# Side-chain replacements in a minibinder for a bacterial winged helix regulator

Our target is a bacterial transcriptional regulator of the winged helix family.

Target sequence: MYLALKGNEKEEEEIIRIGDIEIIPSRYEVWAKGRQVVLTLKEYELLKFLATHPGRVFTREFLLSEIWGYDYYGGTRTVDVHVGRVRSKLDVENPVIRTVRGVGYMLEEV

Starting minibinder: SKEETKKYIKDLAKEYVYFNDDLTTDDLDDTTTKIKILKTIYNEYKDDLDDDEKEAFIELIYQ

In silico complex, binder last:
């Protein structure tokens, strides 16, 4: 009995906790200080990507390609709009989605 | 709220500056340059903006 469950531990519900937010990928949910934050699919994917790579800077071009795909013809300002909406909807002081001037964005736990 | 939306839009103007080598945050203190930036962002992304965001852009441009 005990051994029959070892291979299934990777199927446990994952919760990503950074600062005052929690991300529950199995449910596409984001919570901030106990309040559920409603994001569009692209806003969610952008936040989750940054949150799984805290402290790493990604260019706007990379984020556009990673989240919207290589064949997306919108400009990199789409990334800026989505970062702004995510910042506004999270409305927390920790974590911070930081702009790295001339380079891109990074999620930083304060 | 409208105040939160205007704050978000001002942050977008800072992002535009941060990714344009020819500009600095001091350029956002210049009314003409700030308005040009807001018009550029508005025109490029207006189909992606909701009605509150469009209204806030227009108010900041013509304030």
């Amino acid at each position: 009995m005990y051994l029959a469950l070892k291979g299934n531990e990777k199927e446990e519900e994952e919760i990503i906790r950074i600062g005052d937010i929690e991300i529950i990928p199995s449910r596409y949910e984001v919570w901030a200080k106990g309040r559920q934050v409603v994001l569009t699919l692209k806003e969610y994917e952008l936040l989750k990507f940054l949150a799984t790579h805290p402290g790493r800077v990604f260019t706007r071009e990379f984020l556009l390609s990673e989240i919207w795909g290589y064949d997306y013809y919108g400009g990199t300002r789409t990334v800026d709009v989505h970062v702004g909406r995510v910042r506004s909807k999270l409305d927390v002081e920790n974590p911070v989605i930081r702009t790295v001037r001339g380079v891109g964005y990074m999620l930083e736990e304060v | 709220s409208k105040e939160e939306t205007k704050k978000y839009i001002k942050d977008l103007a800072k992002e535009y500056v941060y990714f344009n080598d020819d500009l600095t945050t001091d350029d956002l203190d210049d009314t003409t340059t700030k308005i040009k930036i807001l018009k550029t962002i508005y025109n490029e992304y207006k189909d992606d903006l909701d009605d509150d965001e469009k209204e806030a852009f227009i108010e900041l441009i013509y304030q």

Every structure and effect we discuss is a model's prediction, plausible but untested by experiment.

## Glu53Arg

Let's begin in the binder's fourth helix, where Glu53Arg turns a negative charge positive. The model cannot reliably place our starting design on the target, so we know of no partner for the glutamate.

Predicted affinity decreases. This candidate has no reliable placement either, so contacts cannot tell us why.

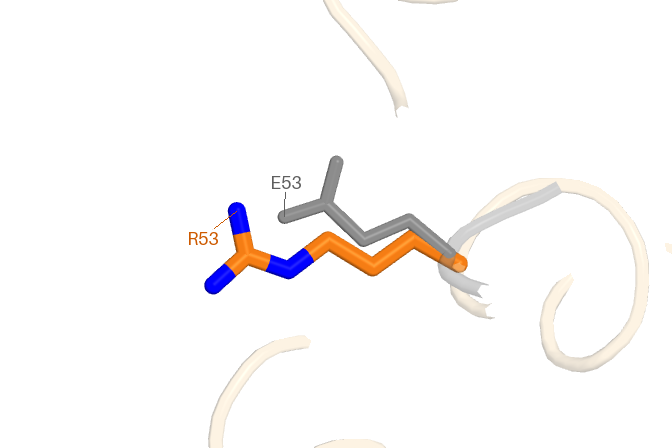
Glu53Arg in superposition, with the old side chain gray and the new one orange; target residues, blue in these close-ups, are too distant to appear. The close-ups each come from a single predicted structure, whose polar contacts are dashed; some don't hold up in repeat predictions, and the text doesn't count them.

## Leu23Trp

Our working design, the best so far, is still the starting sequence. Leu23Trp puts a large aromatic ring on a binder loop, in place of a leucine with no established target contact.

The replacement is predicted to be deleterious. The added bulk brings no defined interface, and the cause is unclear.

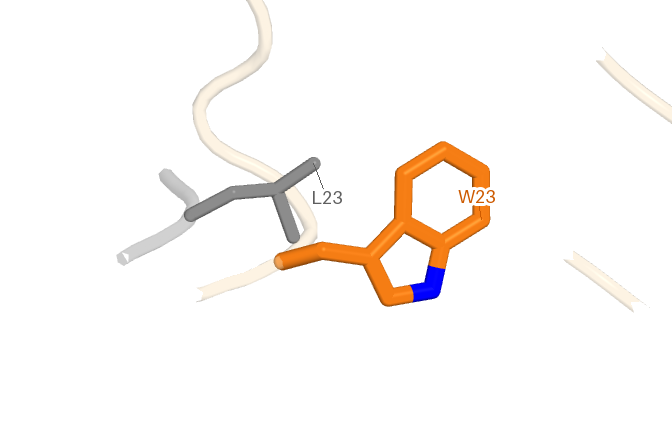
Leu23Trp, with no target residue near enough to draw.

## Leu12His

Now take the binder's first helix. Leu12His exchanges a hydrophobic side chain, its partners unknown, for a polar ring.

Here predicted affinity falls, and docking remains uncertain. Histidine favors helices less than leucine does, which might contribute.

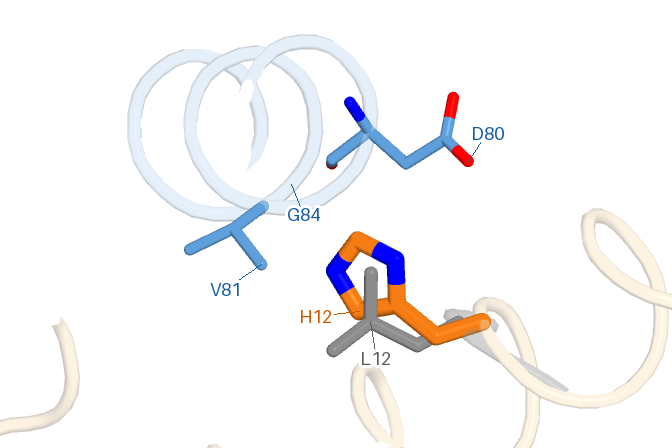
Leu12His beside target Asp80, Val81 and Gly84.

## Glu15Leu, Tyr16Trp and Glu53Phe

This candidate combines Glu15Leu and Tyr16Trp in the first helix with Glu53Phe in the fourth. None of the old residues has a dependable contact.

Together they are predicted to be deleterious. Trading two negative charges for hydrophobic surface does not settle the binder on the target, and we cannot single out one replacement.

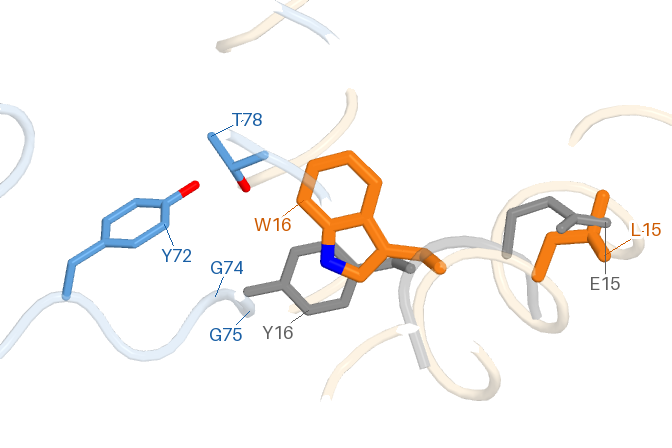
Glu15Leu and Tyr16Trp in superposition, with target Tyr72, Gly74, Gly75 and Thr78.

## Tyr18Arg, Tyr45Phe and Glu53Arg

Tyr18Arg adds a positive charge to the first helix, Tyr45Phe removes a hydroxyl from the third, and Glu53Arg returns. We have no trustworthy partners for the original residues.

We get a decrease in predicted affinity, with the binder still unplaced. Arg53 was unfavorable alone, so the other two need not be responsible.

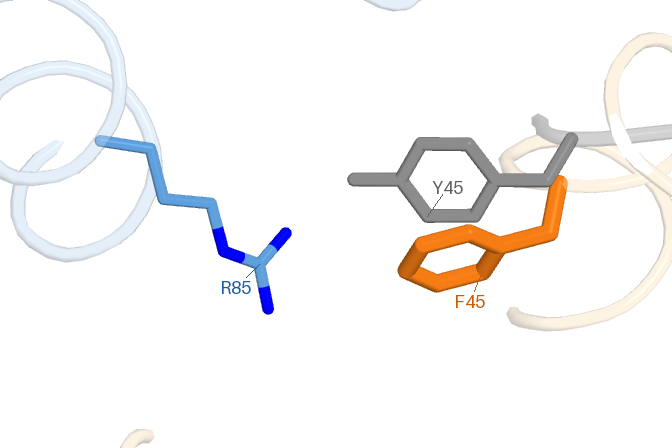
Tyr45Phe in superposition, with target Arg85.

## Glu15Gly

What happens if a side chain goes altogether? Glu15Gly removes a first-helix glutamate whose contacts are undetermined.

The change is predicted to be neutral, and no clear binding mode emerges. Glycine usually destabilizes helices, but with docking this uncertain, such a cost may not show.

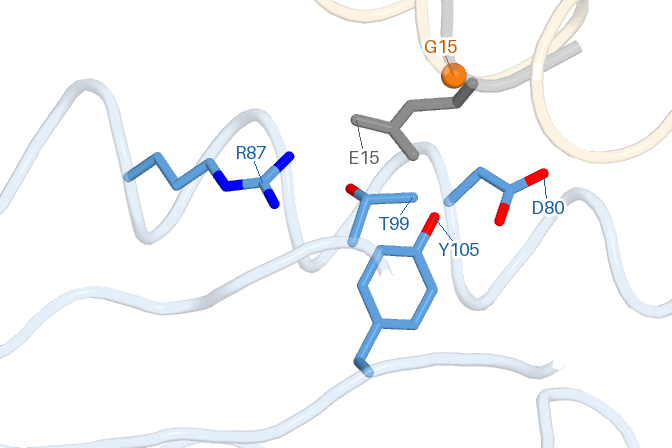
Glu15Gly near target Asp80, Arg87, Thr99 and Tyr105.

## Glu53Tyr

Back in the fourth helix, Glu53Tyr swaps the acid, still without a known partner, for an aromatic side chain.

Predicted affinity drops, and the position of the binder stays unresolved. Arginine and tyrosine have each been unfavorable here, which suggests that glutamate's negative charge matters.

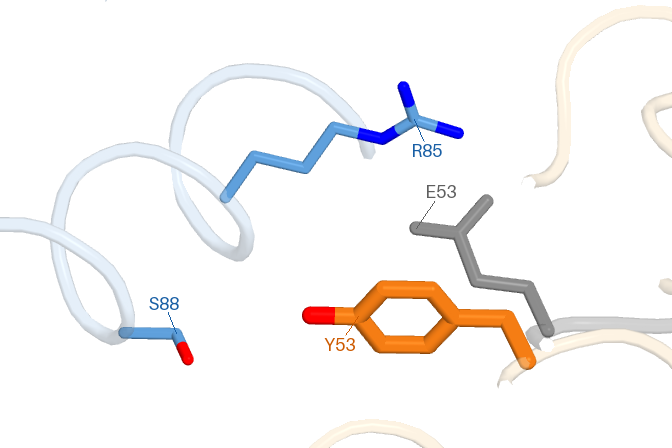
Glu53Tyr with target Arg85 and Ser88.

## Tyr8Glu, Tyr18Asn and Phe19Leu

Tyr8Glu, Tyr18Asn and Phe19Leu take three aromatic rings off the binder's first helix. We cannot yet assign contacts to any of them.

The combination is predicted to be deleterious. Losing flat, nonpolar surface could be the reason, but no dependable complex forms to support that idea.

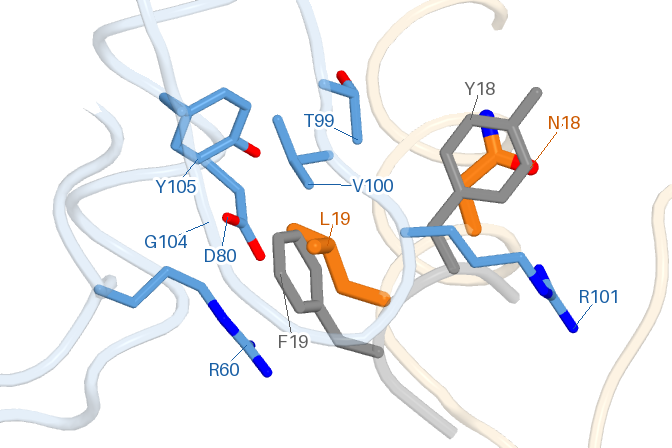
Phe19Leu and Tyr18Asn, with target residues including Arg60, Thr99, Arg101 and Tyr105.

## Phe19Ala

Phe19Ala trims just one of those rings, its partners still undefined, down to a methyl group.

Predicted affinity is essentially unchanged. Neither version docks convincingly, so this tells us little about what the ring could do in a settled interface.

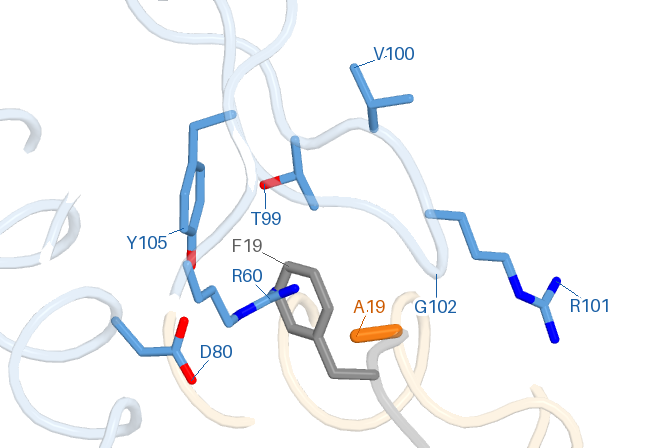
Phe19Ala, with target residues including Arg60, Thr99 and Tyr105.

## Tyr45Ile

In the third helix, Tyr45Ile substitutes a branched aliphatic side chain for a tyrosine with no assigned contacts.

This comes out neutral in the prediction. Placement is still doubtful, and we keep the tyrosine.

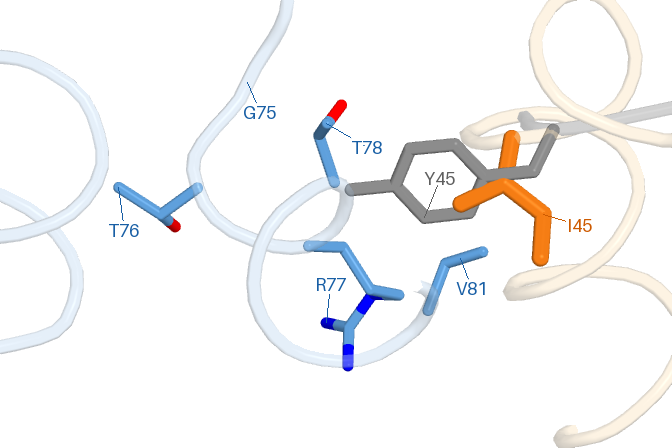
Tyr45Ile near target Arg77, Thr78 and Val81.

## Asp50Glu

Asp50Glu lengthens an acidic side chain by one methylene, in the loop between the binder's third and fourth helices. The aspartate has no identifiable partner.

Predicted affinity holds about level, as we might expect when the charge is preserved. No firm interface appears, and the starting sequence remains our working design.

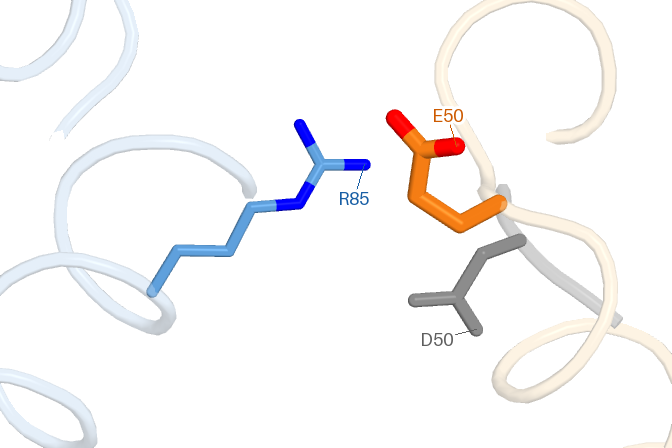
Asp50Glu with target Arg85.

## Glu15Asp, Phe19Leu and Asp48Tyr

Here Glu15Asp and Phe19Leu shrink two side chains in the first helix, while Asp48Tyr adds a ring to the third. None of the outgoing residues has established contacts.

Predicted affinity increases, and the model now places the binder with confidence. All three replacements enter the working design.

Asp15 forms a salt bridge with target Arg87, and both touches and hydrogen-bonds to target Thr99. Leu19 rests against the target's Arg60, Thr99 and Tyr105. Tyr48 lies against target Arg77 and Thr78 and hydrogen-bonds to the backbone of Gly75, while its own backbone bonds to Arg85.

So two binder helices have footholds. Perhaps the shorter acid holds its charge in a better position, or the tyrosine supplies a missing anchor; this candidate cannot separate them.

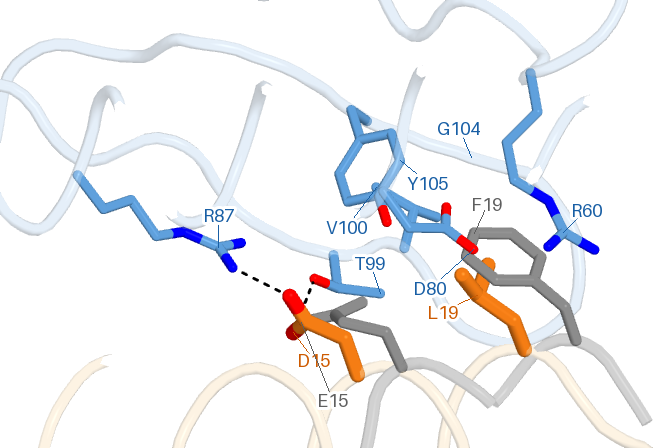
Phe19Leu and Glu15Asp, with target residues including Arg60, Arg87, Thr99 and Tyr105.

## Asp15Gln, Leu19Ile and Leu49His

Asp15Gln removes the charge paired with target Arg87, and Leu19Ile reshapes the side chain against Arg60, Thr99 and Tyr105. Leu49His changes a binder loop residue that only grazes target Val81 and Arg85.

The set is predicted to be deleterious, and the defined binding mode disappears. Glutamine cannot make a salt bridge, which is a plausible cause, though the other replacements may contribute.

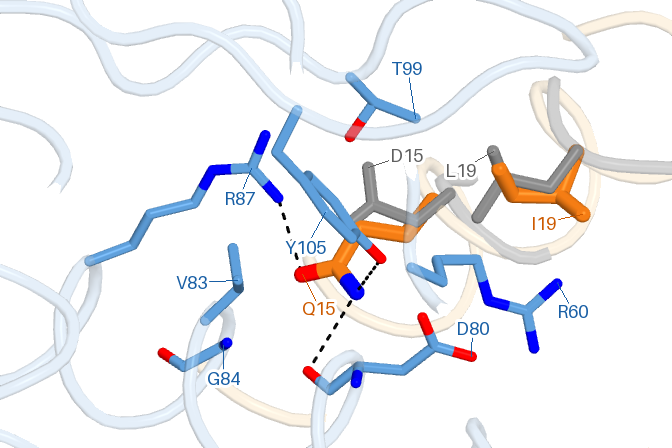
Asp15Gln and Leu19Ile, with target residues including Arg60, Arg87, Thr99 and Tyr105.

## Asp15Gly, Tyr48Phe and Glu53Arg

Asp15Gly deletes the side chain that meets target Arg87 and Thr99. Tyr48Phe removes the hydroxyl that reaches target Gly75. And Glu53Arg reverses a charge that, in this working design, forms a salt bridge with target Arg85.

Predicted affinity decreases sharply, and the binder loses its reliable placement. Several polar anchors go at once, and Arg53 would probably repel Arg85. We cannot apportion the loss, but that salt bridge may also explain the earlier preference for Glu53.

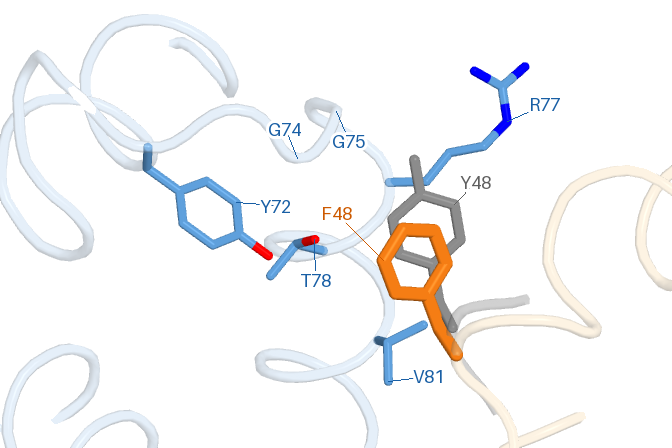
Tyr48Phe in superposition, with target residues including Gly75, Arg77 and Thr78.

## Leu19Pro

Leu19Pro acts alone on the first-helix residue that lies against target Arg60, Thr99 and Tyr105.

The prediction is deleterious, and docking becomes uncertain again. Proline lacks the backbone NH used in helical hydrogen bonding and has little reach, so it probably distorts the helix and covers this patch poorly.

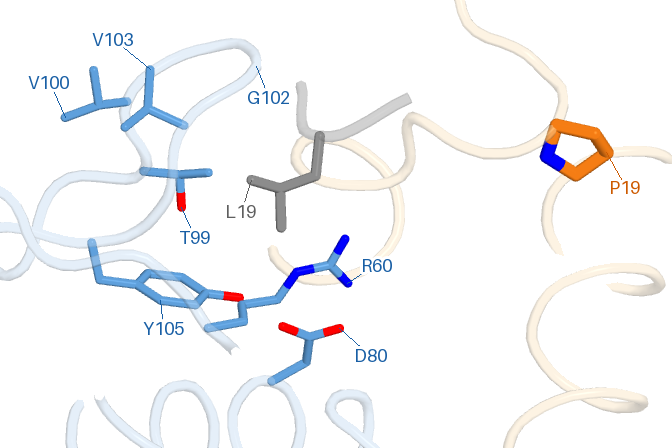
Leu19Pro in superposition, with target residues including Arg60, Thr99 and Tyr105.

## Leu19Phe

Leu19Phe puts the original residue back, in place of the leucine touching target Arg60, Thr99 and Tyr105.

We see a large increase in predicted affinity, and Phe19 joins the working design. The ring keeps those partners and also reaches target Gly104. Its broad face likely covers the strand surface more fully, as glycine leaves room for a close approach.

Notice what this implies: the earlier triple replacement probably gained despite Leu19, through Asp15, Tyr48 or both. And Phe19Ala presumably looked neutral because there was no settled interface to lose.

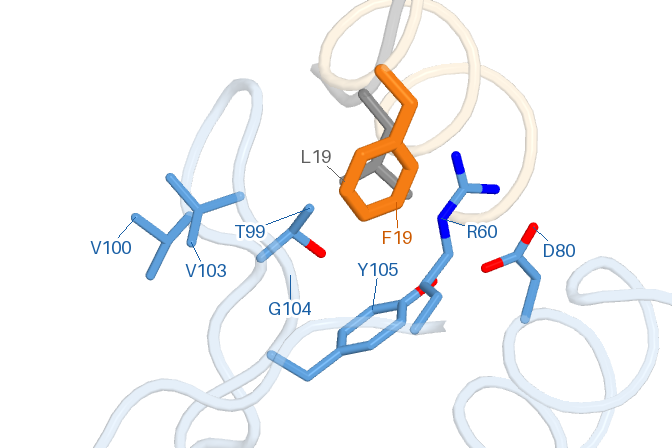
Leu19Phe, with target residues including Arg60, Thr99, Gly104 and Tyr105.

## Tyr8Phe

Tyr8Phe removes a hydroxyl from the first helix, where the tyrosine sits against Gly84 and Arg85 of a target helix.

It is predicted to be beneficial, and we carry it forward. Phe8 keeps both contacts, adds target Val81, and hydrogen-bonds through its backbone to target Ser88. Further along, binder Asp15 now touches and hydrogen-bonds to target Tyr105. A purely nonpolar ring may nestle better beside the valine, letting the whole helix seat more snugly.

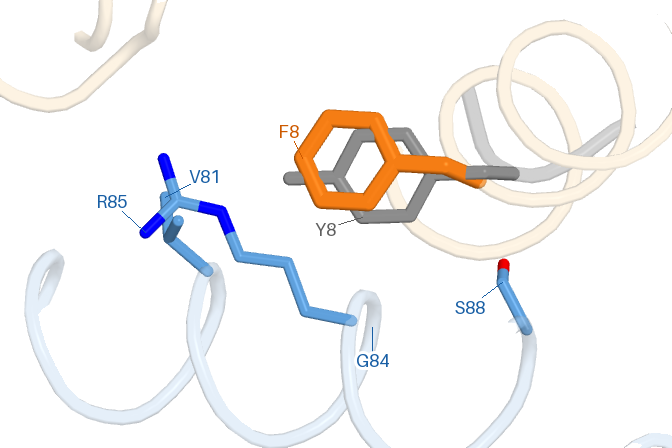
Tyr8Phe with target Val81, Gly84, Arg85 and Ser88.

## Thr5Ile, Asp11Tyr and Tyr48Asp

In the first helix, Thr5Ile changes a residue with no persistent target contact, and Asp11Tyr changes one resting against target Arg87. Tyr48Asp removes the third-helix ring that meets target Gly75, Arg77 and Thr78.

Overall the effect is predicted to be neutral, so the working design stands.

Ile5 finds no lasting partner, while Tyr11 touches target Arg87 and Ser88. Binder Glu4 gains contact with target Lys89, and binder Lys7 forms a salt bridge with target Asp91. Meanwhile, Asp48 keeps Thr78 and the backbone bond to Arg85 but loses Gly75 and Arg77, and binder Glu44 also loses its contact and salt bridge with Arg77. Gains along one helix seem to offset losses along the other.

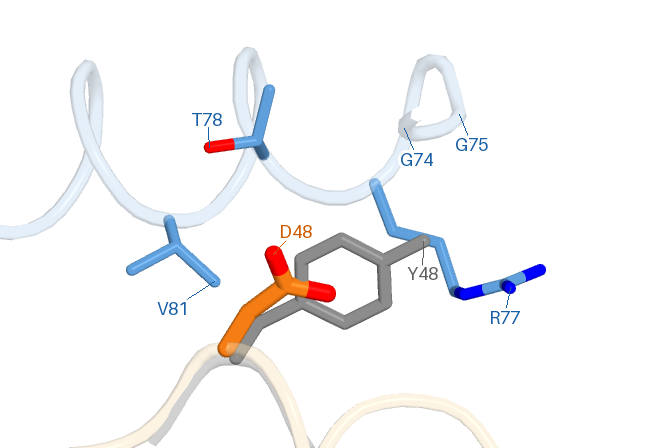
Tyr48Asp, with target residues including Gly75, Arg77 and Thr78.

## The resulting design

The best design overall carries Tyr8Phe, Glu15Asp and Asp48Tyr, with Phe19 restored. Its interface is modelled with confidence, and its predicted affinity is far above the starting design's.

Its sequence: SKEETKKFIKDLAKDYVYFNDDLTTDDLDDTTTKIKILKTIYNEYKDYLDDDEKEAFIELIYQ

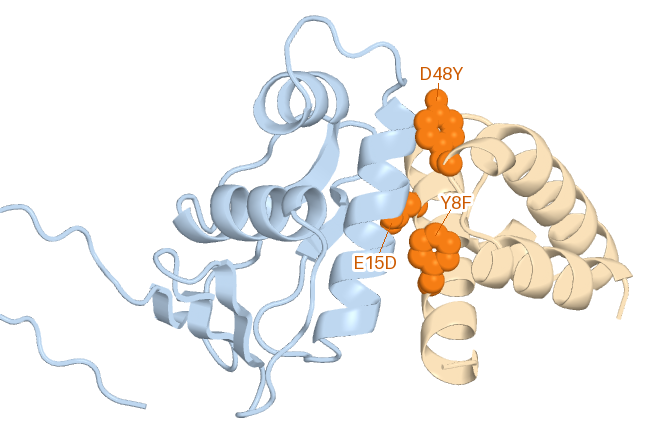
The whole complex, with the target pale blue, the binder pale orange and side chains that differ from the start as orange spheres.

## What this target wants from a binder

The predictions favor nonpolar rings at two places on the binder's first helix: Phe8 over target Val81, Gly84 and Arg85, and Phe19 over Arg60, Thr99, Gly104 and Tyr105. These have the clearest support, each from a single replacement.

They also favor acids facing the target's arginines: Asp15 with Arg87, Glu53 with Arg85 and Glu44 with Arg77, though Glu44 was never varied. Tyr48 suits the patch at target Gly75, Arg77 and Thr78, but its contribution is not isolated and other contacts may substitute for it. Binder Leu12 and Tyr45 against target Asp80, and Tyr18 and Leu23 near target Arg101, round out the interface.

The predictions argue against proline or leucine at binder position 19, arginine or tyrosine at 53, histidine at 12, tryptophan at 23, and combinations that strip the charge from Asp15.